# A two-helix minibinder for coatomer subunit zeta

An aspartate sits just beyond a helix of coatomer subunit zeta, where it forms an acidic patch with a second aspartate and a glutamate. This protein, part of the COPI vesicle coat, is the target of a 69-residue minibinder. All structures and binding outcomes here come from computer prediction, and none from laboratory measurement.

Target sequence: MDTLILEPSLYTVKAVLIMDNDGERLYAKYYDDTYPTVKEQKAFEKNIFNKTHRTDSEIALLEGLTVVYKSNIDLYFYVIGSSHENELMLMSVLNCLFDSLSQMLRKNVEKRALLENMEGLFLAVDEIVDGGVILESDPQQVVHRVALRGDDVPLTEQTVTQVLQSAKEQIKWSLLR

Starting binder sequence: SEEELRKVKRVIKILKYRIRLFERMRKRTKDPRAIELLEDSIEYKKYKLKFYEEAEKYLEILQKIEENQ

The aspartate is target Asp130, and its partners are Asp126 and Glu127. The site extends along a target loop that includes Asp152 to Leu155, then onto a largely hydrophobic helical face from Val160 to Ile171. Binder helix 1 lies mainly over the patch and loop, and helix 2 covers the helical face. Each design applies several swaps to the baseline, the best design up to that point.

## The helical face and the acidic patch

Design 1 combines Arg28→Met, Leu62→Arg and Glu66→Asp. Binder Leu62, on helix 2, rests against target Ala167, Gln170 and Ile171, while Arg28 and Glu66 only graze target Glu7 and Gln170, respectively. Once these swaps are adopted, the binder is predicted to bind more loosely. No reliable placement emerges, so the new contacts are unknown. Arginine may fit poorly against Ala167 and Ile171, but its effect is not isolated. The starting design remains the baseline.

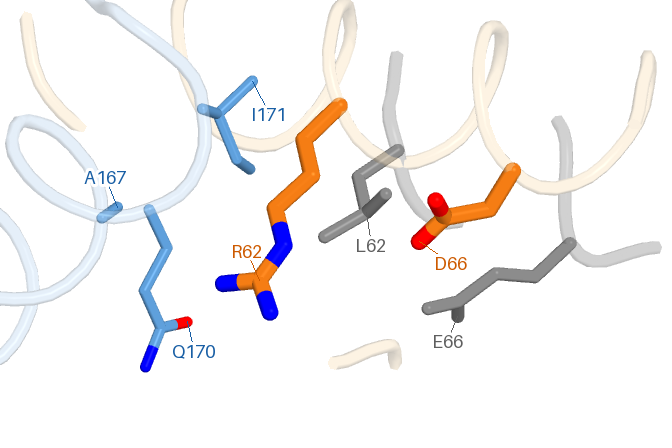
Leu62→Arg and Glu66→Asp near target Ala167, Gln170 and Ile171, with old side chains gray, new ones orange and target residues blue. Each close-up shows one of several predicted models, with close polar atoms joined by dashes; the text counts only contacts that most of the models share.

Design 2 makes Leu21→Tyr and Met25→Glu on helix 1. Binder Leu21 brushes target Leu135, and Met25 lies against target Val133. The predicted consequence for complex formation is a loss, and the baseline stands. The complex is too uncertain to read, although a carboxylate beside valine and a bulkier ring beside leucine could both be costly.

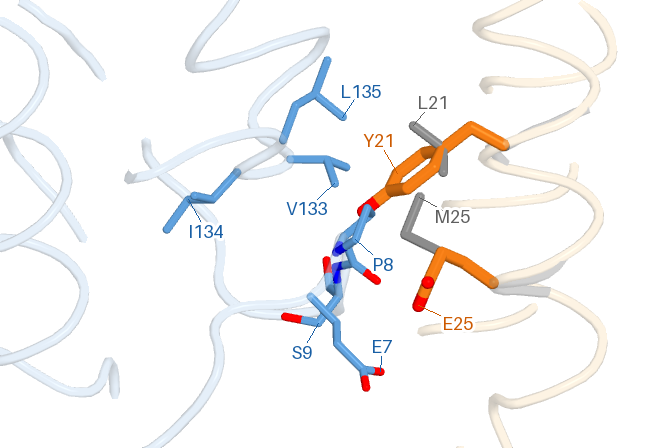
Leu21→Tyr and Met25→Glu, overlaid on the baseline pose, near target Val133, Ile134 and Leu135.

Design 3 brings Tyr52→Trp, Ala55→Tyr and Leu62→Ile to helix 2. Binder Tyr52 hydrogen-bonds to the backbone of target Leu155 and contacts Val160. Ala55 lightly touches target Val160 and Leu164, and Leu62 covers the Ala167 region. These swaps reduce predicted binding and are dropped. The binder has no dependable pose. Tryptophan lacks the tyrosine hydroxyl, and two enlarged side chains may crowd the helical face.

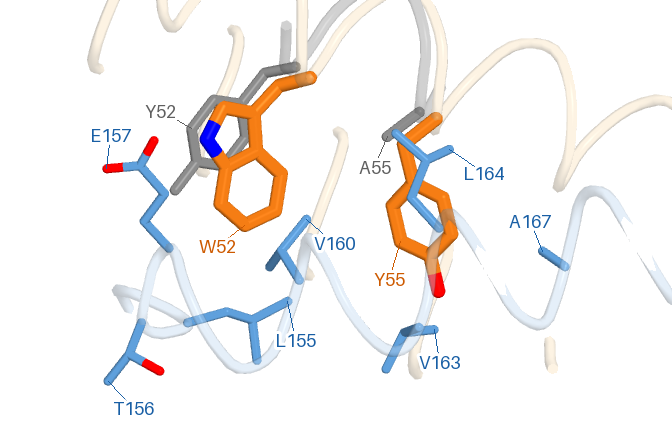
Ala55→Tyr and Tyr52→Trp near target Leu155, Val160 and Leu164.

Design 4 contains Arg10→Ile, Arg18→His and Phe51→His. Binder Arg10 lies against target Arg149 and forms a salt bridge with Asp152. Arg18 pairs with target Asp126, Glu127 and Asp130, bonds to the Asp126 backbone and contacts Leu135. Phe51 covers target Val160 and Thr161. With this variant, the binder is expected to hold the target more loosely, and the baseline is retained. Its position is unresolved. Losing positive charge opposite the acidic residues is a likely cause, since histidine is shorter than arginine and mostly neutral.

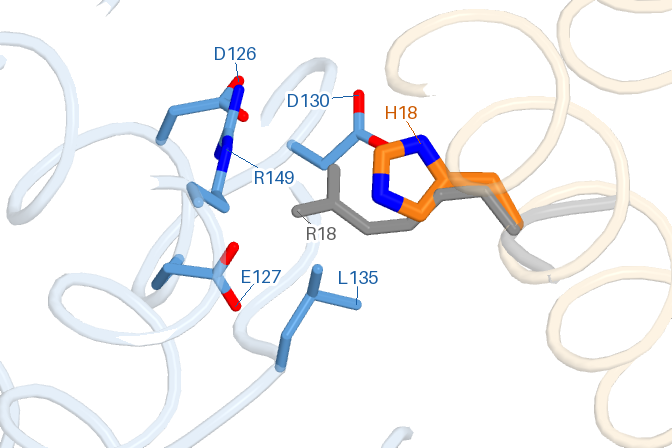
Arg18→His, overlaid on the baseline pose, near target Asp126, Glu127, Asp130, Leu135 and Arg149.

## The Leu155 loop and the surfaces around it

Design 5 introduces Lys7→Arg, Thr29→Ile and Ser41→Leu. Binder Lys7, on helix 1, leans on target Leu155. Thr29 in the connecting loop and Ser41 on helix 2 have no consistent partner. The computed consequence is a large gain in binding, and this design becomes the baseline.

Binder Arg7 keeps the Leu155 contact and adds a hydrogen bond to the target Val153 backbone. Ile29 reaches target Leu10, and Leu41 settles against target Gly131, where the absence of a side chain leaves room. Binder Phe22 also gains target Leu135, while Met25 loses Val133. The added hydrogen bond and the new nonpolar contacts may all contribute.

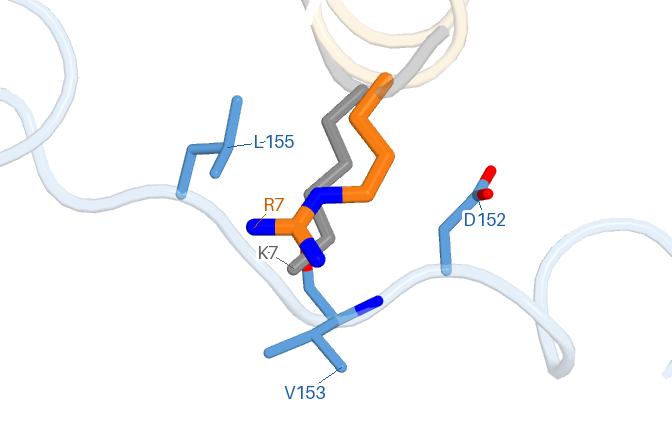
Lys7→Arg beside target Asp152, Val153 and Leu155.

Design 6 pairs Leu41→Phe with Leu62→Gln. These binder leucines contact target Gly131 and the Ala167 region, respectively. The swaps sharply reduce predicted binding and are discarded. No trustworthy arrangement is found. A rigid ring may be too large for the space over Gly131, though the glutamine could also be responsible.

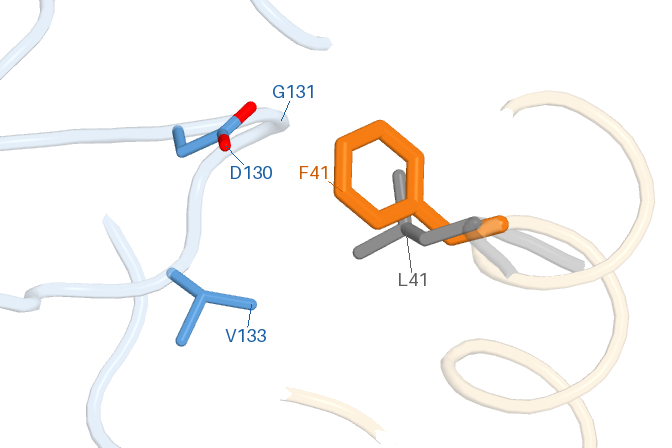
Leu41→Phe, overlaid on the baseline pose, near target Asp130, Gly131 and Val133.

Design 7 makes Lys48→Arg and Phe51→Leu on helix 2. Binder Lys48 skims target Glu157, and Phe51 sits on target Val160 and Thr161. Once both swaps are in place, the binder is predicted to bind more tightly, giving a new baseline.

Binder Leu51 contacts target Glu157 and Val160, while Arg48 only brushes Leu155 and Glu157. Nearby, binder Tyr47 gains a hydrogen bond to target Glu157, and Tyr52 gains one to the Thr156 backbone. Farther away, binder Ile29 picks up target Pro8, and Arg10 loses its packing against Asp152. The smaller leucine may let helix 2 seat better, but the two swaps cannot be separated.

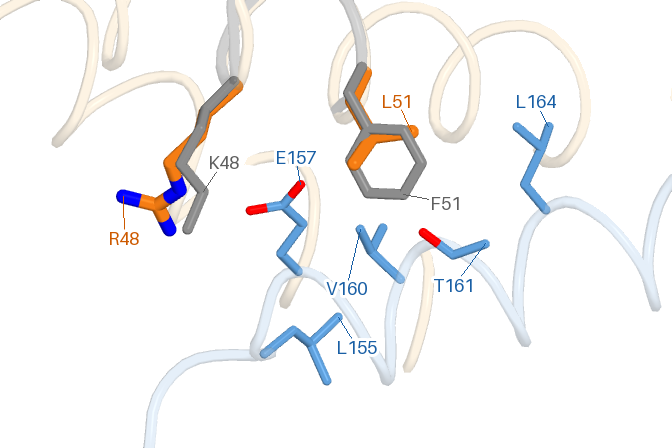
Phe51→Leu and Lys48→Arg near target Leu155, Glu157, Val160 and Thr161.

Design 8 combines Val11→Ala and Arg18→Val on helix 1. Binder Val11 rests on target Pro154, and Arg18 spans the acidic patch. The predicted consequence is a large loss of binding, so the baseline is kept. The pose is indeterminate. Valine cannot form the arginine's salt bridges, and as in design 4, their removal is a plausible explanation.

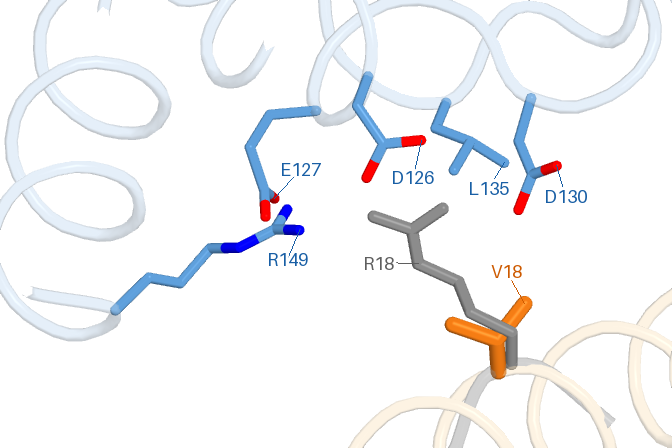
Arg18→Val, overlaid on the baseline pose, near target Asp126, Glu127 and Asp130.

Design 9 carries Arg7→Glu, Ile65→Gly and Gln69→Met. Binder Arg7 bonds to the target Val153 backbone and contacts Leu155. At the binder's other end, Ile65 touches target Ile171 and Ser174, and Gln69 touches Arg177. These swaps greatly reduce expected binding and are not kept. The binder cannot be placed with confidence. Glutamate cannot donate the backbone hydrogen bond and brings negative charge near target Asp152, while glycine removes a hydrophobic contact and may loosen the helix.

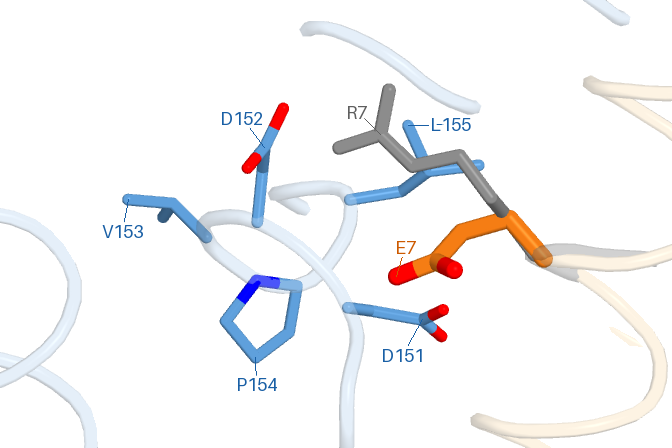
Arg7→Glu, overlaid on the baseline pose, beside the target loop from Asp151 to Leu155.

## The Gln170 edge and the loop backbone

Design 10 makes Arg6→Leu and Leu62→Lys. Binder Arg6 has no persistent contact in this baseline, and Leu62 lies on target Ala167, Gln170 and Ile171. With these swaps, the binder is predicted to bind about as before, and the baseline is unchanged.

Binder Leu6 also finds no regular partner. Lys62 keeps the leucine's contacts and hydrogen-bonds to target Gln170, probably because its hydrocarbon stem can pack while its amine reaches the polar edge. Position 62 therefore tolerates a charge, and the earlier losses involving it may owe much to the accompanying swaps.

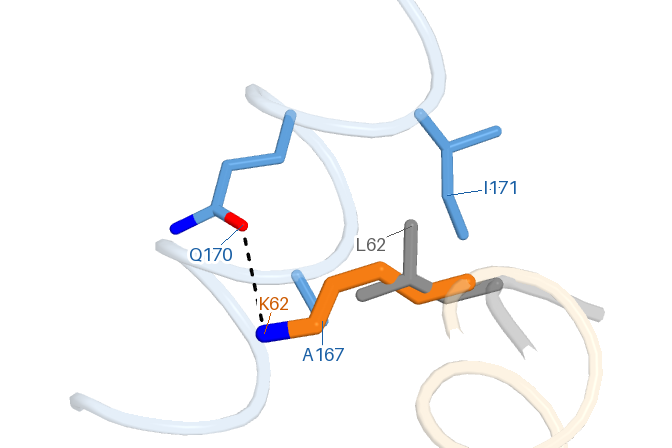
Leu62→Lys against target Ala167, Gln170 and Ile171.

Design 11 pairs Val11→Asp with Ala34→Gly. Binder Val11 contacts target Pro154, and Ala34, on helix 2, contacts target Leu10. The computed consequence for complex formation is a gain, and this design becomes the baseline.

Binder Asp11 hydrogen-bonds to the target Leu155 backbone, presumably at its amide NH, while Gly34 hardly reaches Leu10. Some contacts lapse: binder Ile29 with target Ser9, Leu51 with Glu157, and Tyr52 with the Thr156 backbone. The new hydrogen bond is the likeliest source of the gain, although the glycine may play a part.

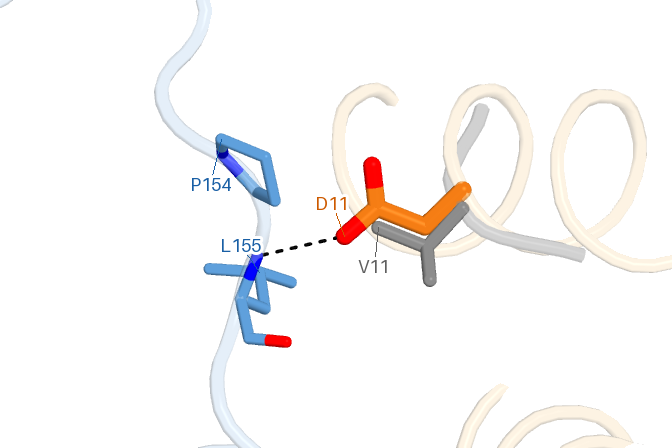
Val11→Asp beside target Pro154 and Leu155.

Design 12 combines Arg7→Lys, Asp11→Ser and Tyr52→Phe. Binder Arg7 bonds to the backbone of target Val153, and Asp11 and Tyr52 bond to that of Leu155. The swaps reduce predicted binding, leaving the baseline in place.

Binder Lys7 lies against target Asp152 and Leu155, Ser11 only grazes Leu155, and Phe52 contacts Leu155 and Val160. Packing survives but these backbone hydrogen bonds do not, which suggests that covering the loop is less useful than satisfying its polar groups.

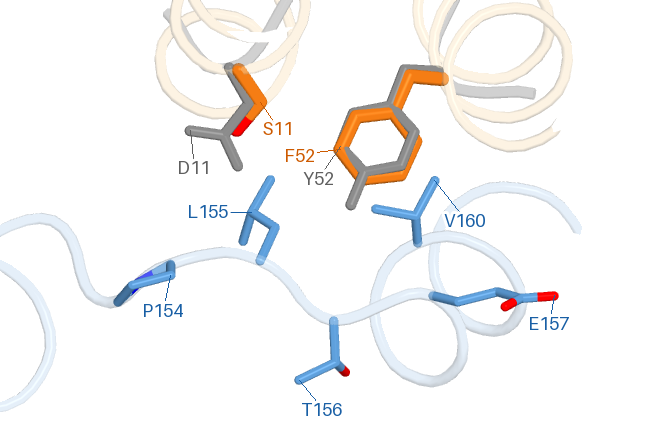
Tyr52→Phe and Asp11→Ser near target Pro154, Leu155 and Val160.

## The Val133 surface and the Glu157 region

Design 13 introduces Phe22→Asn, Leu37→Ile and Tyr44→Arg. Binder Phe22 covers target Asp130, Val133 and Leu135. On helix 2, Leu37 contacts target Leu10, and Tyr44 hydrogen-bonds to Glu157. Once these swaps are adopted, the binder is predicted to bind far more loosely, and the baseline holds.

Binder Asn22 bonds to target Asp130 but gives up the ring's packing. Ile37 shifts to target Thr12, and Arg44 finds no stable partner. Binder Tyr47 loses its bond to target Glu157, and contacts around target Leu10 rearrange. The new polar contact probably cannot offset the lost hydrophobic cover and tyrosine bonds.

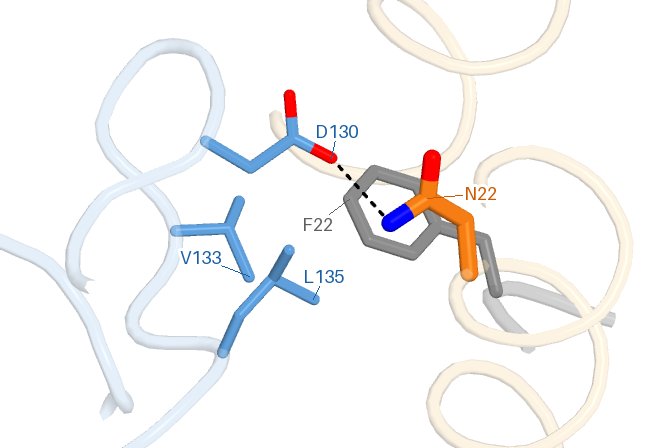
Phe22→Asn near target Asp130, Val133 and Leu135.

Design 14 contains Asp11→Ser, Arg28→Lys and Tyr44→Glu. Binder Asp11 bonds to the target Leu155 backbone, Arg28 brushes Pro8, and Tyr44 bonds to Glu157. The expected consequence is a loss of binding, and the swaps are set aside.

Binder Ser11 again makes only glancing contact, and Lys28 has no lasting partner. Glu44 places a like charge near target Glu157, from which binder Tyr47 disengages. Binder Tyr52 gains backbone bonds to target Thr156 and Glu157, and Leu51 regains Glu157, but these apparently do not compensate for the repulsion and missing bonds.

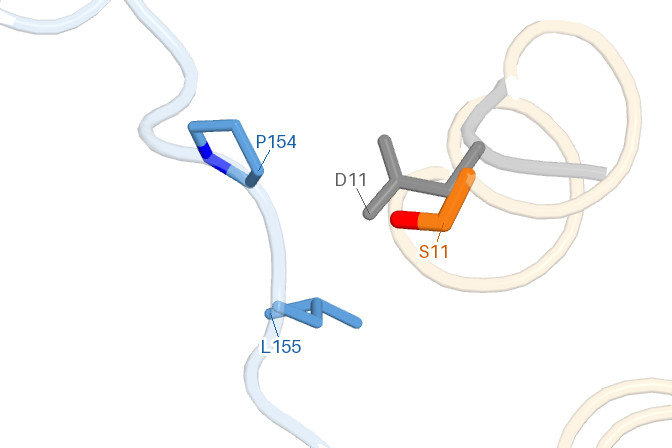
Asp11→Ser beside target Pro154 and Leu155.

Design 15 pairs Leu51→Trp with Leu59→Ser on helix 2. These binder leucines rest on target Val160 and Val163, respectively. The swaps strongly reduce predicted binding and are not carried forward. No credible pose results. Tryptophan may overfill a site where leucine fits, and serine offers little nonpolar surface to Val163.

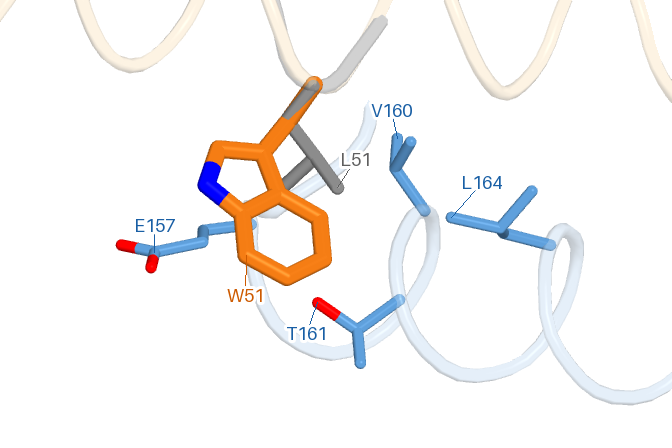
Leu51→Trp, overlaid on the baseline pose, near target Glu157, Val160, Thr161 and Leu164.

## The complete interface

Design 11 is the best overall, with a confidently modelled interface and far stronger predicted binding than the start. It carries Lys7→Arg, Val11→Asp, Thr29→Ile, Ala34→Gly, Ser41→Leu, Lys48→Arg and Phe51→Leu.

Final binder sequence: SEEELRRVKRDIKILKYRIRLFERMRKRIKDPRGIELLEDLIEYKKYRLKLYEEAEKYLEILQKIEENQ

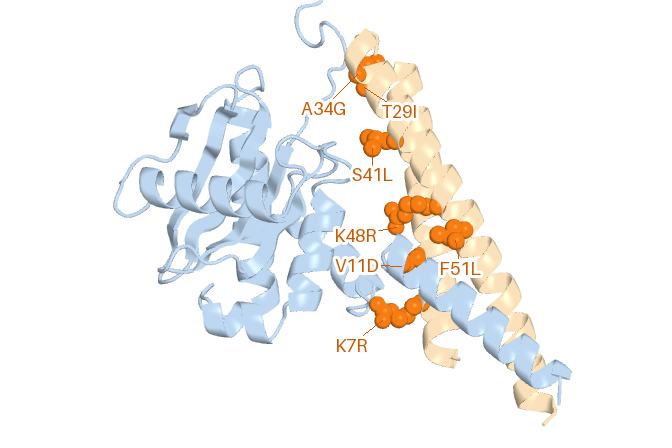
The final complex, with the target pale blue, the binder pale orange and side chains that differ from the start shown as orange spheres.

Because every design changes several residues, preferences at single positions remain inferences. The predictions favor long, positively charged side chains opposite the target's acidic residues: binder Arg18 and Lys45 at the Asp130 patch, and Arg10 at Asp152. They also favor hydrogen bonds to the target's Val153 and Leu155 backbone, supplied by binder Arg7, Asp11, Arg48 and Tyr52, and to target Glu157, supplied by Tyr44 and Tyr47.

On the nonpolar surfaces, the predictions favor binder Phe22 over target Val133 and Leu135, and leucine-sized side chains at binder positions 41, 51 and 59, facing target Gly131, Val160 and Val163. Binder position 62 accepts leucine or lysine. They weigh against shortening binder Arg18, placing acids at binder positions 7 or 44, giving up the backbone hydrogen bonds, adding larger rings at 41, 51 or 55, and replacing the packing residues at 22 or 59 with small polar ones.